The starting design was an 89-residue helical minibinder that rested mainly on its third and fourth helices against a UPF0158 family protein from Virgibacillus. All structures and binding effects here came from modeling, and none was tested experimentally.

Target: MSKIVKLSDLIDALDFHLDESLVFLNKETGEIVHVLKQYLCMVEDGEDDRNLLPWEKEVFKIAEDIVDHEENYVGINTRFEVNDYDIMEDFCLAVKNSQVQEQLLSAIRGKGAFRRFKDRIEFFDIEEEWYDYRYHRLKEIAINFCEKNELDYVNQ

Starting binder: MDIEELLRKIMRMFEEGEAEDATELASEALERARENNGPFSPQILVLFQMLLLVVQGGEDGDDDDDDAEEQVNRLLNLAQRYLEKEKKR

Co-folded model of the target and the binder:
């Protein structure tokens, strides 16, 4: 039986992405689990943990459980689910002040877009609006993920 | 020093531009977890590993496309939320 997913936990997981890691939902506990790809590869290749440092062995156990009990886990592809540039661009397009909007859209063109965008939203004092907007976009993604995977969730 | 104080110190060190010292402190924290089987859950250990990866990976690139400082901030917030959940258990 699956546990109920807390949307706040899923939103937190979607807020961060690292190419070296994968994220899973454990359906038995309702909890989000982070694991490094290197340990999953070791388990899938049949390697053991004898050459790992003691604290690494604790982390390696997470990878073993995912591989051994894959039916208990749903993978979350955070890179595929969250397009940070698109969210940023959509925020810029939603800004009502046309002079602010134009400066934001200009700032996100080309290399270094996120840094310039952050400088601009700080300058215009709209950082809170940006983080609220991003949160709601991540919440929409989280809800869609749960519905696609037939998972029960609460807005907590 | 408990885990919460350690994370706050690491956060301060990154904010003050002391990235090398913060990385060294995070590495020392992982080493202590090994010795004590201690207060660090496996998920906190993974988050500290991820922190080290972000710091090392962010040093390579062009400064224009990804904001390593923002990644660090998001990861530290995630770690703090895990700590809060563990306190309730």
């Amino acid at each position: 039986m699956s546990k109920i997913v807390k949307l706040s936990d899923l939103i937190d997981a979607l807020d961060f992405h690292l190419d070296e890691s994968l994220v899973f939902l454990n359906k038995e506990t309702g909890e989000i689990v982070h694991v490094l790809k290197q340990y999953l590869c070791m388990v899938e290749d049949g390697e053991d943990d004898r050459n790992l440092l003691p604290w690494e062995k604790e982390v390696f156990k997470i990878a073993e459980d995912i591989v051994d009990h894959e039916e208990n886990y749903v993978g979350i592809n955070t890179r595929f689910e969250v397009n940070d540039y698109d969210i940023m661009e959509d925020f810029c397009l939603a800004v009502k002040n046309s002079q602010v909007q134009e400066q934001l859209l200009s700032a996100i063109r080309g290399k270094g877009a996120f840094r310039r965008f952050k400088d601009r939203i700080e300058f215009f004092d709209i950082e809170e609006e940006w983080y609220d907007y991003r949160y709601h976009r991540l919440k929409e993604i989280a809800i869609n993920f749960c519905e696609k995977n037939e998972l029960d969730y609460v807005n907590q | 020093m408990d885990i919460e104080e350690l994370l706050r110190k690491i956060m301060r060190m990154f904010e003050e531009g002391e990235a090398e010292d913060a990385t060294e402190l995070a590495s020392e924290a992982l080493e202590r977890a090994r010795e004590n089987n201690g207060p660090f859950s496996p998920q906190i250990l993974v988050l500290f590993q991820m922190l080290l990866l972000v710091v090392q990976g962010g040093e390579d690139g062009d400064d224009d496309d990804d904001d390593a400082e923002e990644q660090v901030n998001r990861l530290l917030n995630l770690a703090q939320r895990y700590l809060e959940k563990e306190k309730k258990r």

Helix 3 lay across the target's F16, L18, H34, L36 and V59, while helix 2 reached its W55. Helix 4 also covered target F16 and formed salt bridges to residues including D9, D12 and K118. Every swap below was in the binder, and each variant was compared with the reference, the best design up to that point.

The first variant combined L30Y, Q43D, Q49W and R74V. L30 had touched target W55, Q43 had hydrogen-bonded to the target's H34 backbone, Q49 to its Y39, and R74 had paired with its D84. The set was predicted to destabilize the complex severely. No reliable pose emerged, so no single swap could be blamed.

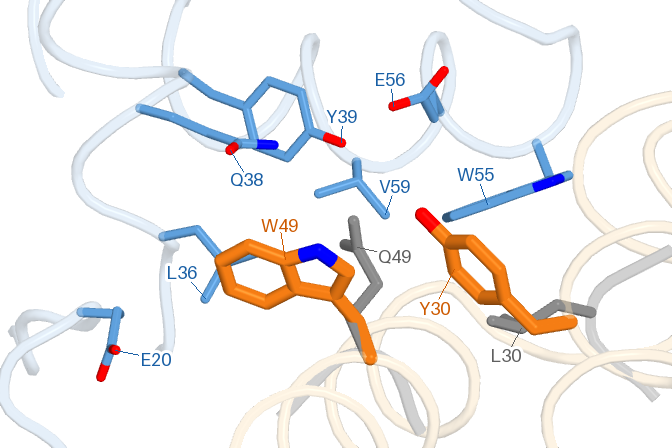
Q49W and L30Y, laid onto the earlier pose near target L36, Y39 and W55, with old side chains gray, new ones orange and target residues blue. Each close-up shows one of several predicted models, with close polar atoms joined by dashes; the text counts only contacts that most of the models share.

Q43K, V46A, L75V and K85G altered residues that had met the target at V33 and H34, H34 and V59, F16, and D9, respectively. This variant ranked far lower. Its placement was also uncertain, perhaps because it shortened hydrophobic side chains and removed a salt bridge at once.

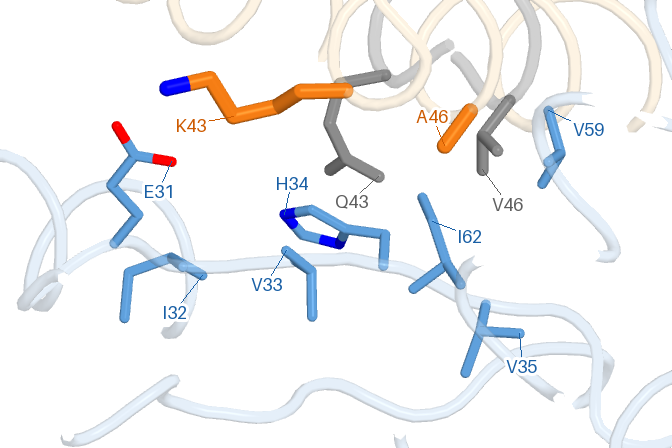
Q43K and V46A near target V33, H34 and V59.

Next came R34L, P42H, D64I and E70Y. R34 had rested on target P54 and W55, P42 on E58 and I62, and loop residue D64 had grazed G112, while E70 paired with target K118. Together they were expected to hurt. H42 gained a hydrogen bond to target E58 and Y70 leaned on target F114, but these may not have repaid the lost K118 salt bridge.

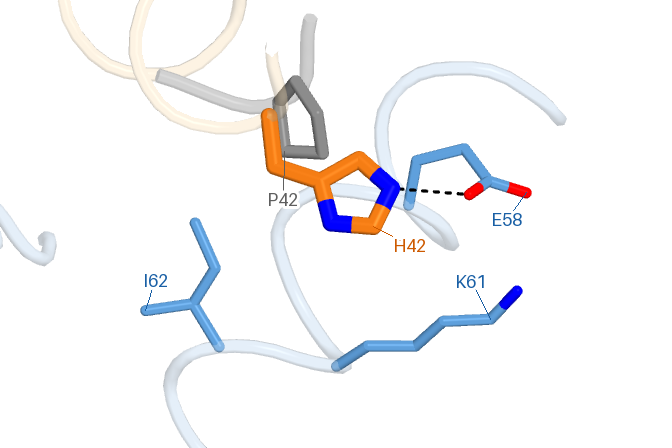
P42H beside target E58, K61 and I62.

M11Q changed a helix 1 residue with no lasting target contact, and L45R replaced a helix 3 leucine lying against target V59. The pair was predicted to stabilize the complex greatly and became the reference. R45 kept the V59 contact and added a salt bridge to target E58, although the binder's L30 and Q49 let go of target W55 and Y39. Arginine plausibly suited a site where a hydrophobic patch bordered an acid, but its effect was not separated from that of M11Q.

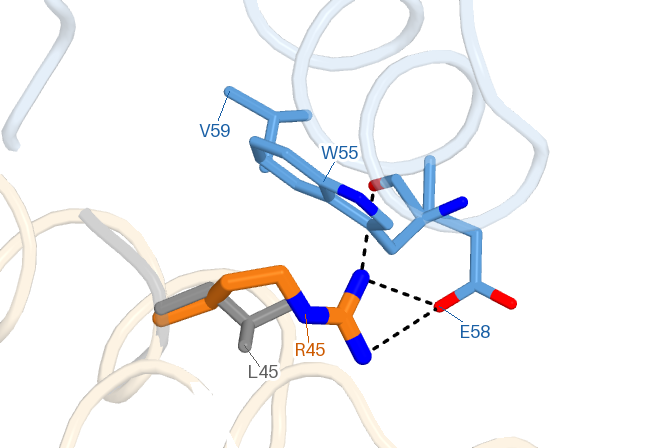
L45R with target W55, E58 and V59.

E16M and K87H, in helices 1 and 4, involved residues that made no regular contact with the target. The ranking was essentially unchanged, and the reference stayed. Neither new side chain engaged the target, and a salt bridge appearing between binder D64 and target K111 brought no evident benefit.

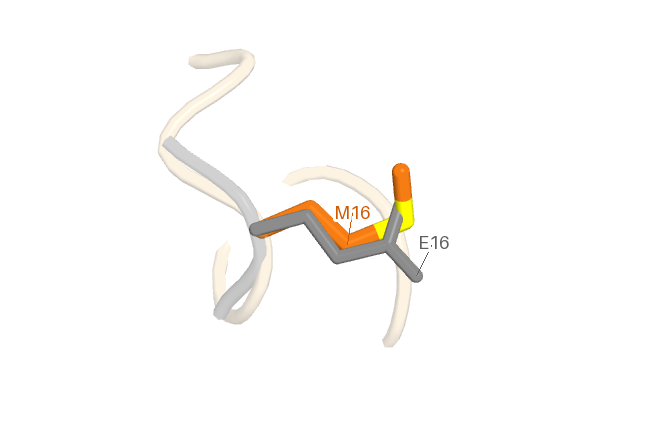
E16M, with no target residue close enough to draw.

E16M returned alongside E4L, K9R and L53I. Only L53, in helix 3, had touched the target, at E20. This combination ranked higher, and all four swaps were carried into the new reference. I53 still lay against E20, and the helix 1 residues remained off the interface. Binder E35 now reached target W55 and binder M50 reached target H34, while R45 loosened its hold. A subtle reseating may have helped, though no one swap could be credited.

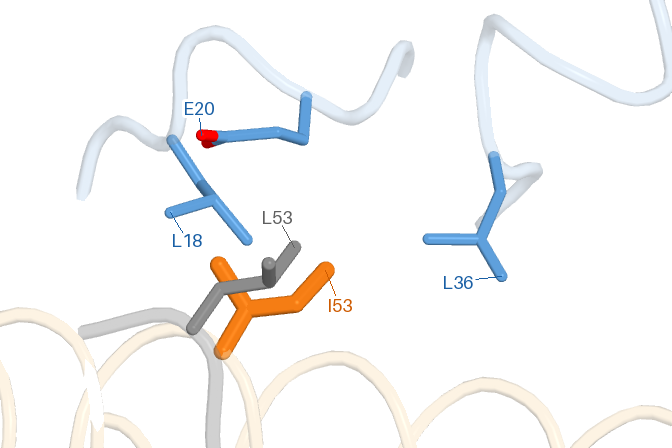
L53I near target L18, E20 and L36.

L83V and K87H changed helix 4 positions that had no persistent partner on the target. They were expected to hurt binding. The new residues stayed clear of the target too, but the recently gained E35 and M50 contacts disappeared. Since K87H had been tolerated alongside E16M, suspicion fell on valine, a poorer helix former than leucine.

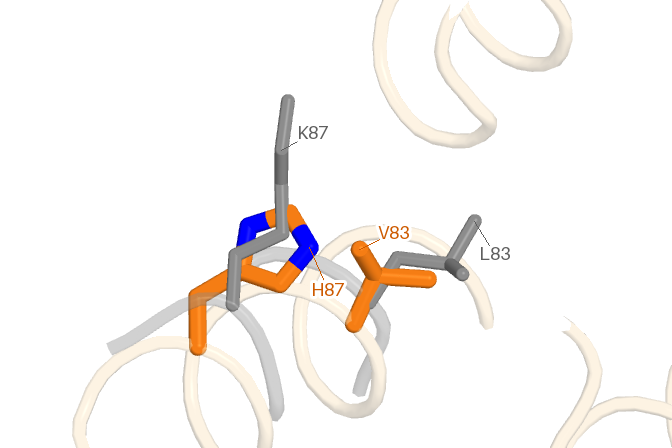
L83V and K87H, with no target residue near enough to show.

K87H was then paired with A26G in helix 2, where the alanine likewise lay off the interface. The predicted destabilization was large. Binder E35 and M50 again lost target W55 and H34. Glycine tends to loosen helices, so the cost may have arisen within the binder's own fold.

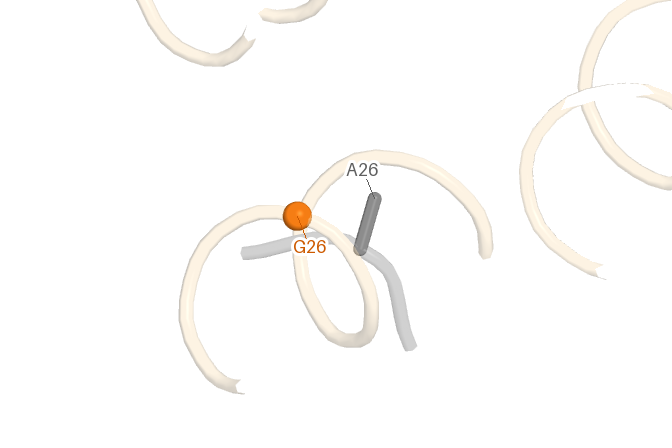
A26G, with no target residue within drawing range.

R45L restored the original leucine, and R81K shortened the residue paired with target D12. By now R45 only brushed target W55, E58 and V59. The variant ranked far below the reference. L45 settled against W55 and V59, and K81 kept the salt bridge, so the contacts explained little. The drop did agree with the earlier gain on introducing R45, hinting that positive charge near target E58 mattered.

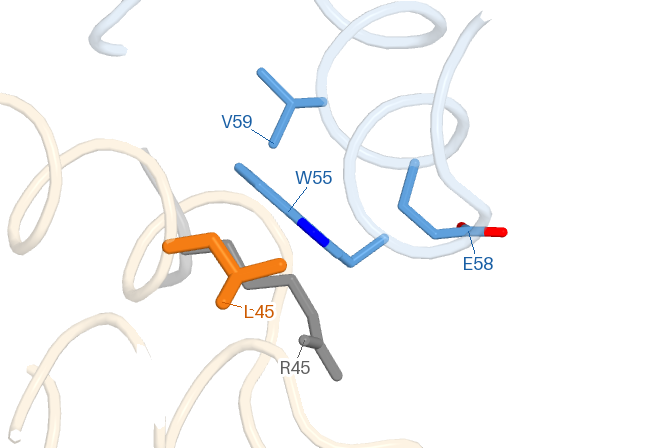
R45L beside target W55, E58 and V59.

M50F and L75Y put aromatic rings at the center of the interface. M50 had nestled among target F16, L18, S21 and H34, and L75 had covered F16. These swaps were expected to hurt badly. F50 added target L36 and Y75 kept F16, but binder L47 lost target H34 and binder Y82 lost its hydrogen bond to the target's I32 backbone. The rigid rings may have displaced their neighbors.

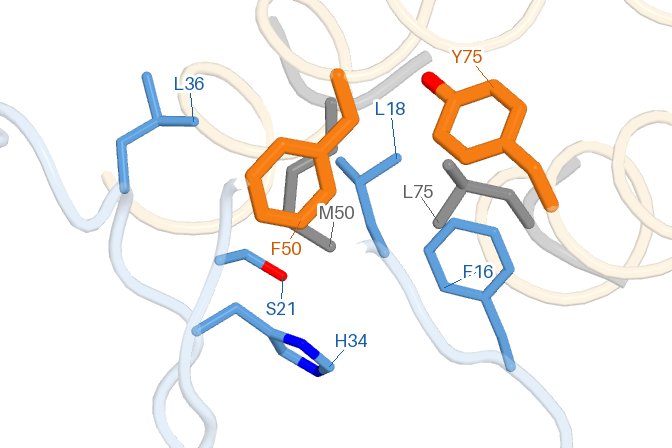
M50F and L75Y among target F16, L18, S21, H34 and L36.

Q49L and G57K both fell in helix 3, where Q49 had lain against target L36 and W55 and G57 had no stable contact. A steep fall in rank followed. L49 kept the same partners and K57 formed a salt bridge to target E20, yet the binder's E35–W55 and M50–H34 contacts with the target vanished. The added charge pair apparently could not offset the rest.

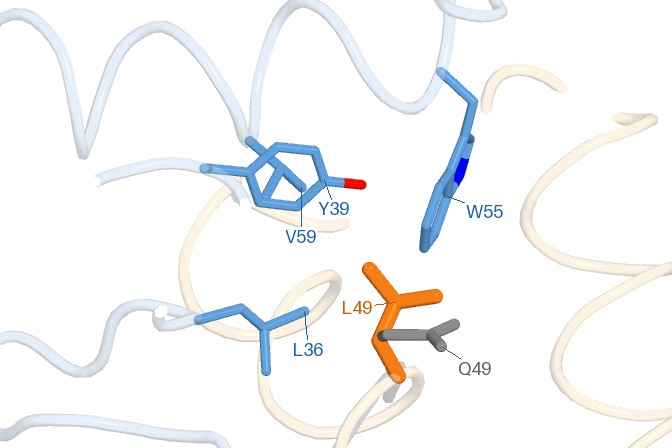
Q49L near target L36, Y39, W55 and V59.

Another variant carried R34Y, V46E, M50F and D67E. On the target, R34 had touched W55, V46 had bridged H34 and V59, M50 had sat between F16 and H34, and D67 had skimmed F114. The complex was predicted to be much less stable. The pose shifted, E46 hydrogen-bonded to the target's H34 backbone but left V59, and binder P42 came away from target E58 and I62. A carboxylate was probably ill suited to valine's hydrophobic site.

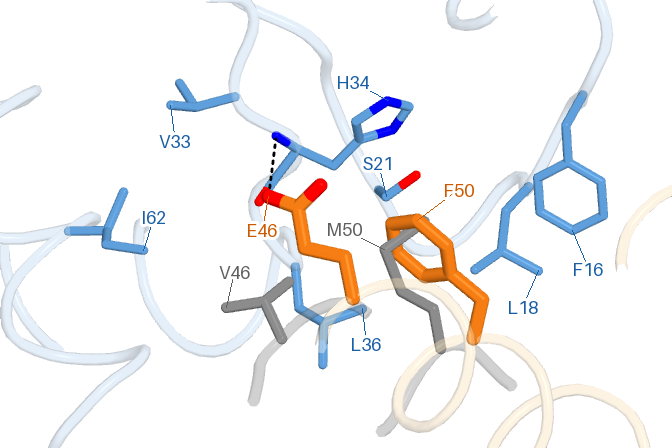
M50F and V46E near target F16, L18, H34 and L36.

R34G, E35I, L47F and D64E were tried together. R34 and E35 had both leaned on target W55, L47 had touched target H34, and D64 had been free. The result ranked far lower. G34 scarcely reached W55 and I35 lost it, while F47 retained H34 and E64 found no partner. Reduced cover of the tryptophan and a glycine in helix 2 were both plausible costs.

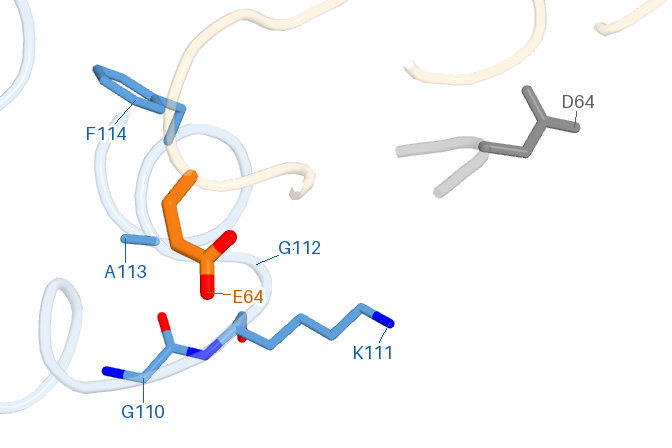
D64E near target K111, G112 and F114, with the old binder laid onto the new pose.

R8N, at a helix 1 position off the interface, accompanied M50F, whose methionine had contacted target F16, L18, S21 and H34. The pair was expected to weaken binding. F50 gained target L36 but gave up F16, and binder P42 again lost its partners. All the F50 variants had fared worse, suggesting that flexible methionine fitted better, although the swap was never made alone.

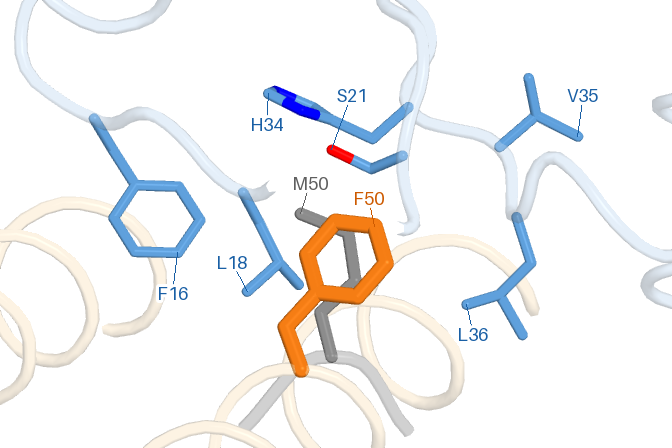
M50F amid target F16, L18, S21, H34 and L36.

V46T and Q49L exchanged polar and nonpolar character along helix 3, where V46 had met target H34 and V59, and Q49 target L36 and W55. This was predicted to destabilize the complex. L49 picked up V59 while T46 lost it. Threonine resembles valine in shape, so its hydroxyl may have been unwelcome there, though leucine could share the blame.

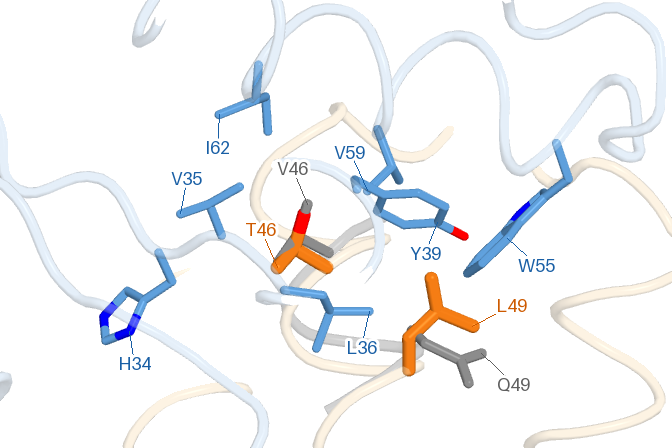
V46T and Q49L near target H34, L36, W55 and V59.

Q49L was also combined with R8N, again replacing the glutamine on target L36 and W55 and an arginine with no target partner. The ranking dropped sharply. L49 reached target V59, but binder E35 and M50 lost target W55 and H34. Extra hydrophobic contact at position 49 had not paid off in any combination, although asparagine's weak helix preference could also have contributed here.

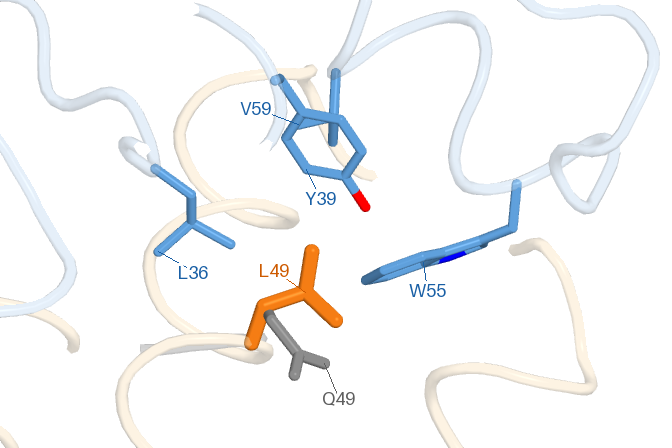
Q49L against target L36, W55 and V59.

R34D, R45K, V46I and D65A altered a residue on target W55, one grazing target E58, one spanning target H34 and V59, and a free loop residue, respectively. They were expected to hurt considerably. K45 paired with E58 and I46 kept valine's partners, but D34 brought its negative charge close to E58, and binder Q43 and L47 slipped off H34. Repulsion and crowding may both have played a part.

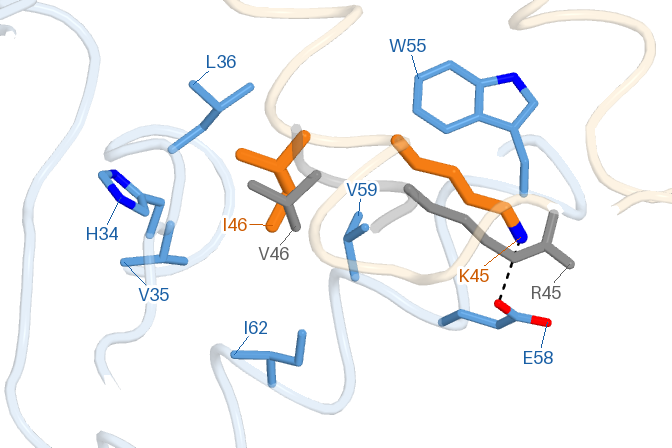
V46I and R45K near target H34, W55, E58 and V59.

The best design overall therefore carried E4L, K9R, M11Q, E16M, L45R and L53I. It ranked far higher than the start, and its interface was modeled with confidence.

Final binder: MDILELLRRIQRMFEMGEAEDATELASEALERARENNGPFSPQIRVLFQMLLIVVQGGEDGDDDDDDAEEQVNRLLNLAQRYLEKEKKR

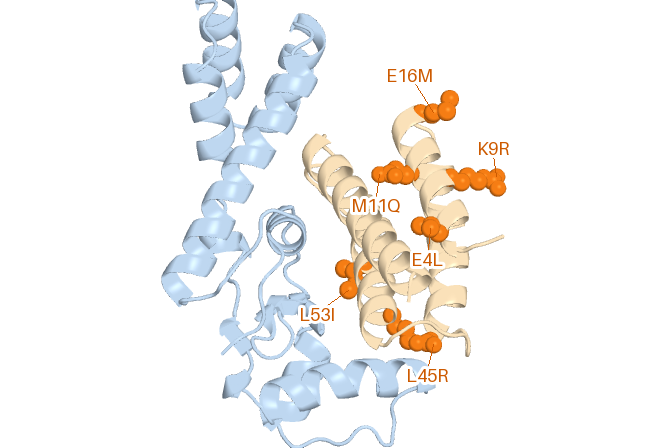
The final complex, with the target pale blue, the binder pale orange and side chains differing from the start as orange spheres.

For this target, the predictions favored a nonpolar center of modest side chains: binder V46, L47 and M50 around target H34, and V54, L75 and L78 over target L18 and F16, with I53 beside target E20. Around that center they favored retaining polar anchors, with binder Q43, Q71 and Y82 bonding to the target backbone, and binder E70, R74, R81 and K85 pairing with target K118, D15, D12 and D9. Near target W55 and E58, the preferred binder residues were R34, E35, P42, Q49 and R45, although R45 made little direct contact in the end.

The predictions disfavored aromatics at binder positions 50 and 75, replacing V46 or Q49, an acid at 34, and new glycines within helices. Because swaps always came in groups, these preferences remained inferences, but added contacts alone were a poor guide to predicted binding.